User: What surface does this minibinder cover on its target, a DUF985 domain-containing protein from Bacteroidota?

Target: MQLLNLLNKYRMNASKLIQELNLQPHPEGGYYKETYRGEPRIKLDNGKERNSSTAIYYMLTNEDKSHFHKVLSDEIWLFHQGETIIIYEIDQHGELVTHLLGINFSKGESPQIVIPKGNWFAAQIESKTGFSLVSCIVAPGFEFEDFILANKQELLSQYSKYHDIISEMSL

Starting binder: DKDSRKEKLKRFRKIMKDTFKEAFKDKKEPTPEVVNKAFIDIMKQIIKKGFSEDDRAMFMKEFQKFSDDLEKMFKKEKKKEEQ

This is the structural model for those sequences.
């Protein structure tokens, strides 16, 4: 069993999963498909209503990034398979928190990570090859009007001590 | 201002149209990768033009409608190829 055969199988699996799960490009980067939208309605502080929760499949390949963005609800990342994902979060105090999403507990990875609403975050896979498949759950449920991509220059001016990460992971 | 909002949406729609026109020139196949790159290019443009966070959120609602239309188009082409 040769390394080239393994790499070809791995690449085919990512492309096949995109097709099989009918994943679509996401404006943050990567690919997604909404799989669940809860029927109960929740009122937000701004007076709008949302479903109780939403869930998506989300995939990042080595060529994708989830660029810095924020949402109006808490977002839960649930690891399924593939490469470890690094999640960069700027918390409510303006400090960078780095999460490792995966199953290697001795390396400090967690298969479940929560990003609080309103915090800037970005993600990429740790490896230079391959992909990672996860679920993201948003509660109260997601609408695209809740999704805000960061402006790189604005973020750099506000969090200048994290210049390199912000520059790499912002649009 | 309602006129300002209408004008901002018109500018965003033009950005989307021009970006996809360029992405599909020379009869390139509309693969997920091509569409992904186009989405990223659109997002870069609205950020560069200095729209506010509220404006960008408004644009995401419009973008979702466009993305849904693309998904439907890809489903129809896939079924056509399987026939």

Expert: Its second and third helices lie across the target's strand and loop from Gln24 to Tyr31, a largely hydrophobic patch around Phe144, Phe147 and Leu149, and the terminal Leu171. All structures and binding outcomes here come from computation, not experiment.

User: Are proline in place of the binder's Glu33 and lysine in place of Glu53 likely to strengthen binding?

Expert: No, they probably weaken it, so the starting design remains the current lead. Position 53, on helix 3, loses a salt bridge to target Lys70 and puts a positive charge near target Lys48, which may repel it. Helix 2, which carries the proline, loses packing on target Pro25. Either substitution could be responsible.

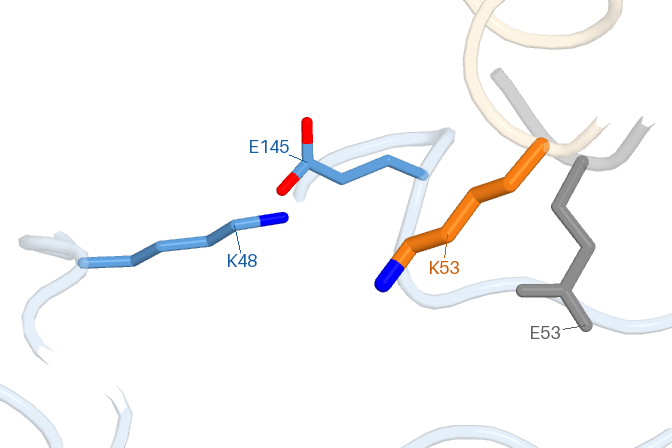
Lysine in place of Glu53 near target Lys48 and Glu145, with the old side chain gray, the new one orange and target residues blue. Each close-up shows one of several predicted models, with close polar atoms joined by dashes; the text follows the consensus of the predictions, so the two can differ.

User: Are leucine in place of Ile40 and asparagine in place of Glu53 tolerated without loss of affinity?

Expert: Yes, and predicted affinity even improves, making this the current lead. Asn53 gives up the salt bridge but hydrogen-bonds to the backbone of target Glu145. A neutral side chain may suit a spot with both lysines and glutamates nearby. Leu40, on helix 2, only grazes the target, as isoleucine did. This step cannot divide the credit.

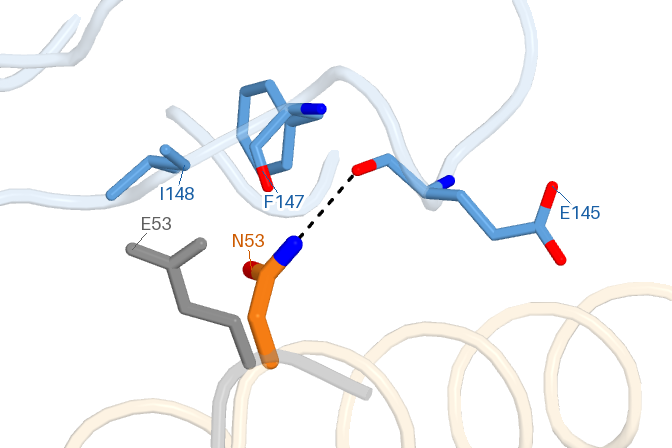
Asparagine in place of Glu53, with target Glu145, Phe147 and Ile148.

User: Were the binder to carry glutamate in place of Asp68 and methionine in place of Glu71, how would it fare?

Expert: Likely better than the current lead, so both carry forward. On helix 3, position 68 still hydrogen-bonds to target Gln24, now through backbone. Met71 trades a hydrogen bond for packing on target Gln24 and Pro25, whose ring plausibly suits a flexible, nonpolar neighbor. Binder Leu40 and Met43 also gain packing.

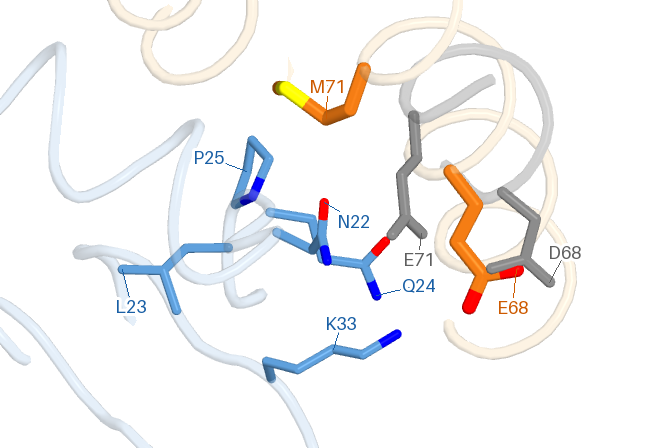
Methionine in place of Glu71 and glutamate in place of Asp68, near target Asn22, Gln24 and Pro25.

User: Are isoleucine in place of Val35 and serine in place of Asn36 likely to strengthen binding?

Expert: Yes, likely, and this becomes the current lead. On helix 2, the larger Ile35 rests against target Pro25, which valine only brushed in the previous lead. Ser36 drops a hydrogen bond to target Asp64 but stays against Pro25 and Tyr31. Together they may let the helix sit more snugly.

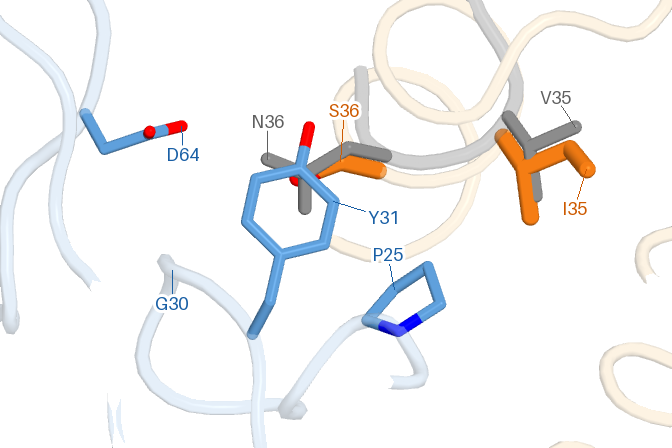
Serine in place of Asn36 and isoleucine in place of Val35, near target Pro25, Tyr31 and Asp64.

User: Are lysine in place of Glu68 and arginine in place of Lys75 tolerated?

Expert: Yes, with predicted affinity about unchanged, so the current lead stays. Lys68 loosens its contact with target Gln24, and Arg75, late in helix 3, loses the hydrogen bonds to target Gln19 and Asn22. These polar contacts seem to contribute little.

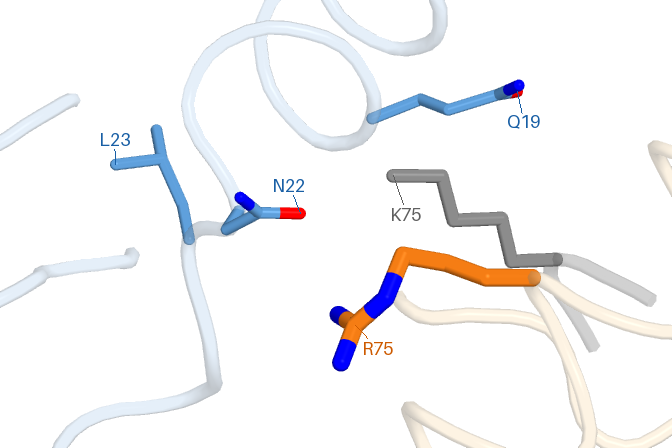
Arginine in place of Lys75, with target Gln19, Asn22 and Leu23.

User: How would the binder fare with alanine in place of Ser36 and leucine in place of Ile47?

Expert: Likely on par with the current lead, and neither is kept. Ala36 still sits against target Pro25 and Tyr31, so the hydroxyl looks dispensable. Leu47, on helix 2, loses target Asn151 but keeps the hydrophobic contacts with Leu149 and Leu171.

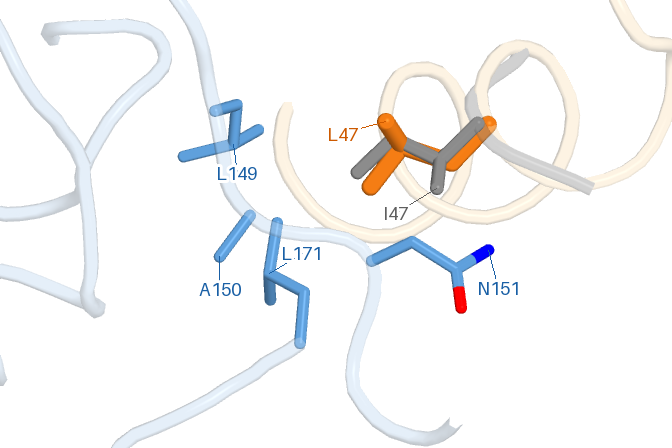
Leucine in place of Ile47, with target Leu149, Asn151 and Leu171.

User: Are glycine in place of Pro32 and alanine in place of Ser36 likely to strengthen binding?

Expert: No, they probably weaken it and are dropped. Ala36 keeps its contacts and was tolerated in the previous step, which points to the glycine. Pro32, early in helix 2, nestles against target Ile18 and Tyr31, with a backbone hydrogen bond to the latter. Glycine lacks the ring's surface and rigidity, and only skims Tyr31.

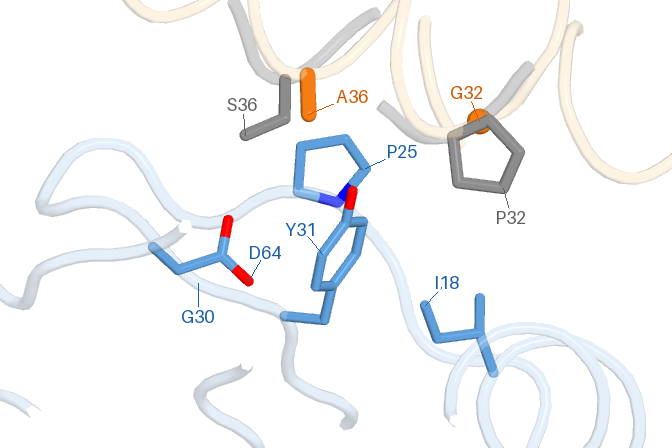
Alanine in place of Ser36 and glycine in place of Pro32, near target Ile18, Pro25 and Tyr31.

User: Does affinity survive lysine in place of Glu33 and tyrosine in place of Phe74?

Expert: Yes, it is modelled as about the same, leaving the current lead in place. Lys33, previously a marginal position, forms a salt bridge with target Glu63, while Tyr74, on helix 3, loosens the packing on target Gln19. The effects may cancel, or both may be small.

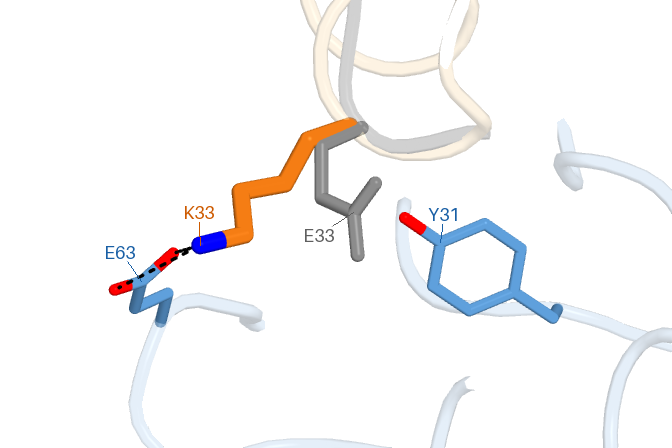
Lysine in place of Glu33, with target Tyr31 and Glu63.

User: Were the binder to carry isoleucine in place of Leu40 and tryptophan in place of Phe74, how would it compare?

Expert: Likely level with the current lead, which stands. Ile40 keeps target Leu171 but loses the packing leucine now has on Gly29 and His67. The larger Trp74 reaches target Ile18 as well as Gln19, perhaps compensating.

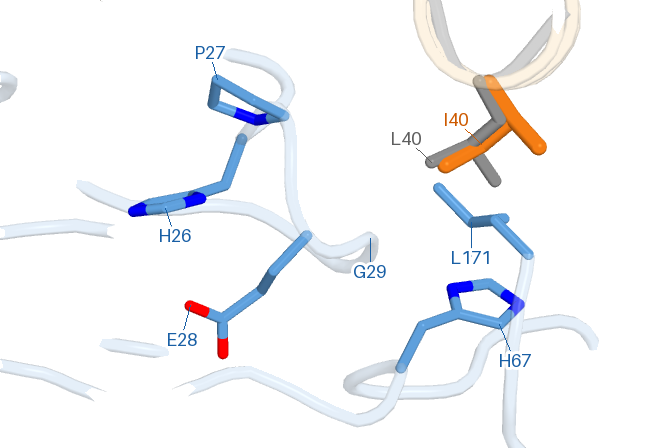
Isoleucine in place of Leu40, with target Gly29, His67 and Leu171.

User: Are asparagine in place of Ser36 and lysine in place of Leu40 likely to strengthen binding?

Expert: No, they probably weaken it, so neither stays. Asn36 regains its hydrogen bond to target Asp64, while Lys40 packs only against target Leu171. Isoleucine lost the same contacts without an overall penalty, so lysine's charge or asparagine's bulk may be the cost.

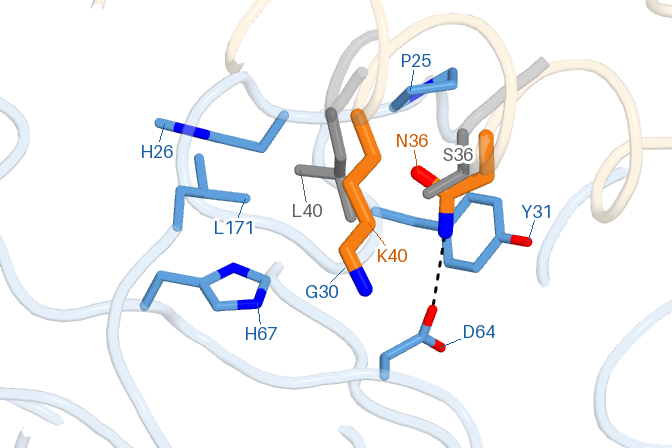
Asparagine in place of Ser36 and lysine in place of Leu40, near target Tyr31, Asp64, His67 and Leu171.

User: Are leucine in place of Ile35 and glycine in place of Ala57 tolerated?

Expert: No, predicted affinity falls, and the current lead is retained. Leu35 still meets target Pro25. On helix 3, however, Gly57 lacks the methyl group that rested on target Phe144 and Glu145, and binder Met60 loses target Phe147. Glycine, which also destabilizes helices, is the likelier cause.

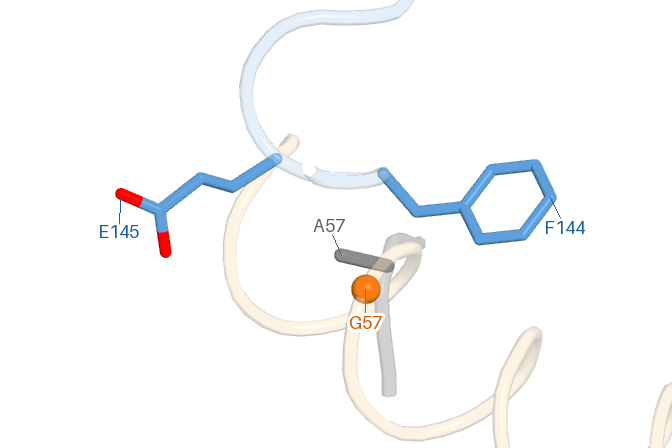
Glycine in place of Ala57, with target Phe144 and Glu145.

User: How would the binder fare with alanine in place of both Glu33 and Gln64?

Expert: Likely on par, so the current lead continues. Position 33 hardly touches the target either way. On helix 3, Ala64 gives up hydrogen bonds to target Pro25 and Tyr32 and packing on Tyr32 and Phe144, gaining a backbone hydrogen bond to target Gln24. The contacts don't explain why this costs so little.

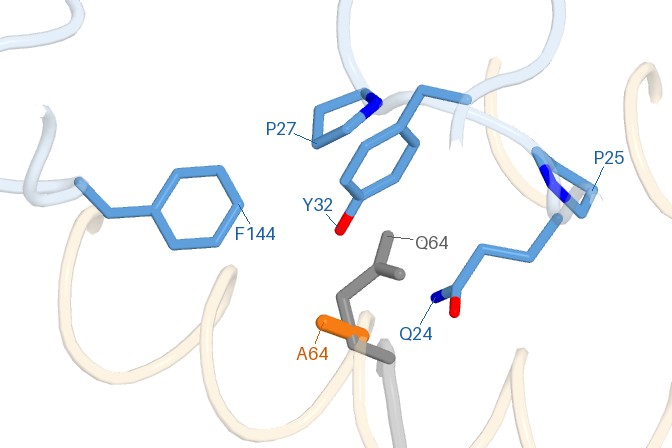
Alanine in place of Gln64, with target Gln24, Pro25, Tyr32 and Phe144.

User: Are lysine in place of Ala57 and phenylalanine in place of Lys61 likely to strengthen binding?

Expert: No, they probably weaken it and are discarded. Lys57 touches target Glu145 but no longer Phe144. Phe61, a helical turn along, makes no lasting contact, whereas Lys61 lay against target Phe144 and formed a salt bridge with Glu145. Either loss could matter.

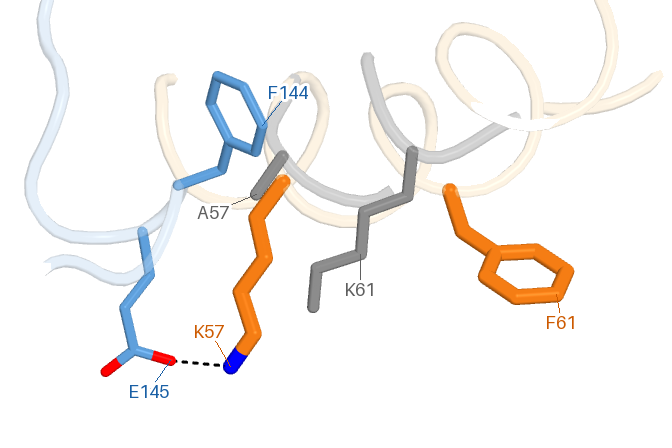
Lysine in place of Ala57 and phenylalanine in place of Lys61, with target Phe144 and Glu145.

User: Are leucine in place of Ile47 and lysine in place of Glu68 tolerated?

Expert: Yes, with computed affinity about unchanged, and neither is adopted. As before, Leu47 holds target Leu149 and Leu171 without Asn151, and Lys68 only brushes target Gln24. Both positions appear to allow some latitude.

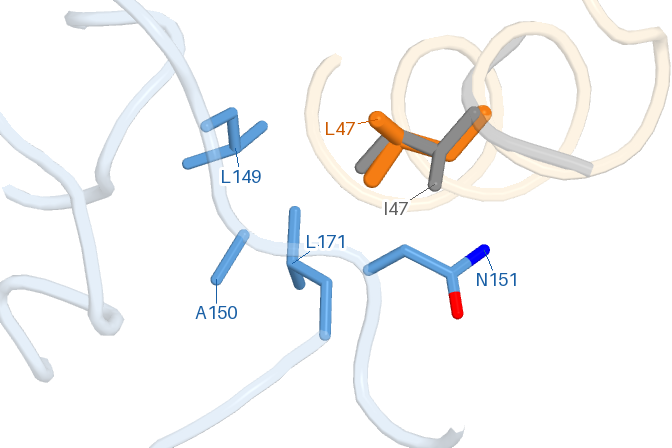
Leucine in place of Ile47, beside target Leu149, Ala150, Asn151 and Leu171.

User: Were the binder to carry asparagine in place of both Ser36 and Leu40, how would it fare?

Expert: Likely worse than the current lead, which is kept. Asn36 bonds to target Asp64 but leaves Pro25, and the short, polar Asn40 only skims target Gly29, His67 and Leu171. Binder Ile35 and Phe39 also lose packing. Both polar replacements at 40 came with Asn36, so the blame cannot be separated.

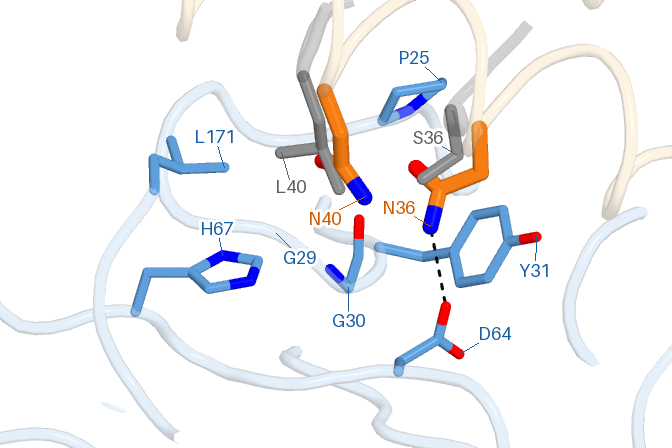
Asparagine in place of Ser36 and Leu40, near target Pro25, Asp64, His67 and Leu171.

User: Are glycine in place of Ala57 and tyrosine in place of Phe74 likely to strengthen binding?

Expert: No, they probably weaken it, and both are set aside. Tyr74 keeps its packing on target Gln19 and was tolerated earlier. Gly57 again loosens contact with target Phe144 and Glu145, and binder Lys61 loses its salt bridge. A second decline with glycine suggests that alanine's methyl group matters.

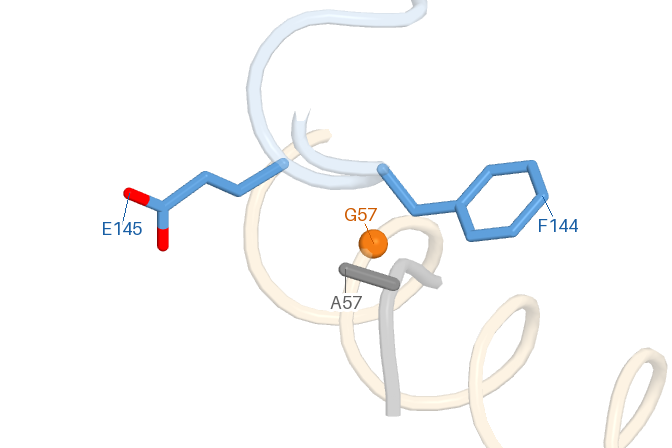
Glycine in place of Ala57, beside target Phe144 and Glu145.

User: Which design comes out best, and what does this target want?

Expert: The design from the fourth step, predicted to bind far better than the start, with a confidently modelled interface. It carries forward Ile35, Ser36, Leu40, Asn53, Glu68 and Met71.

Final binder: DKDSRKEKLKRFRKIMKDTFKEAFKDKKEPTPEVISKAFLDIMKQIIKKGFSNDDRAMFMKEFQKFSEDLMKMFKKEKKKEEQ

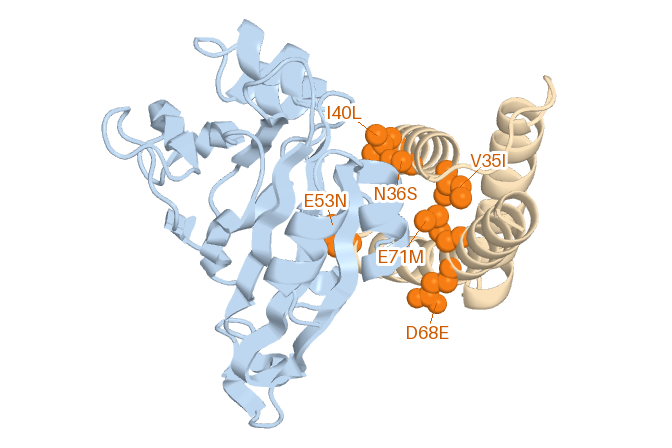
The whole final complex, with the target pale blue, the binder pale orange and side chains that differ from the start as orange spheres.

The predictions favor mostly nonpolar packing from helix 2: Pro32 against target Ile18 and Tyr31, Ile35 and a small residue at 36 against target Pro25, and leucine or isoleucine at 40 and 47 against target Leu171. Binder Phe39, Met43 and Met60 cover target Pro27 and nearby hydrophobic residues, but were never varied.

On helix 3, they favor neutral Asn53, compact Ala57 against target Phe144, Lys61 paired with target Glu145, and Met71 on target Pro25. Binder positions 33, 64, 68, 74 and 75 appear more forgiving.

They argue against glycine at 32 or 57, and against three pairings: Pro33 with Lys53, Asn36 with a polar residue at 40, and Lys57 with Phe61. Because substitutions came in pairs, each single-position preference remains an inference.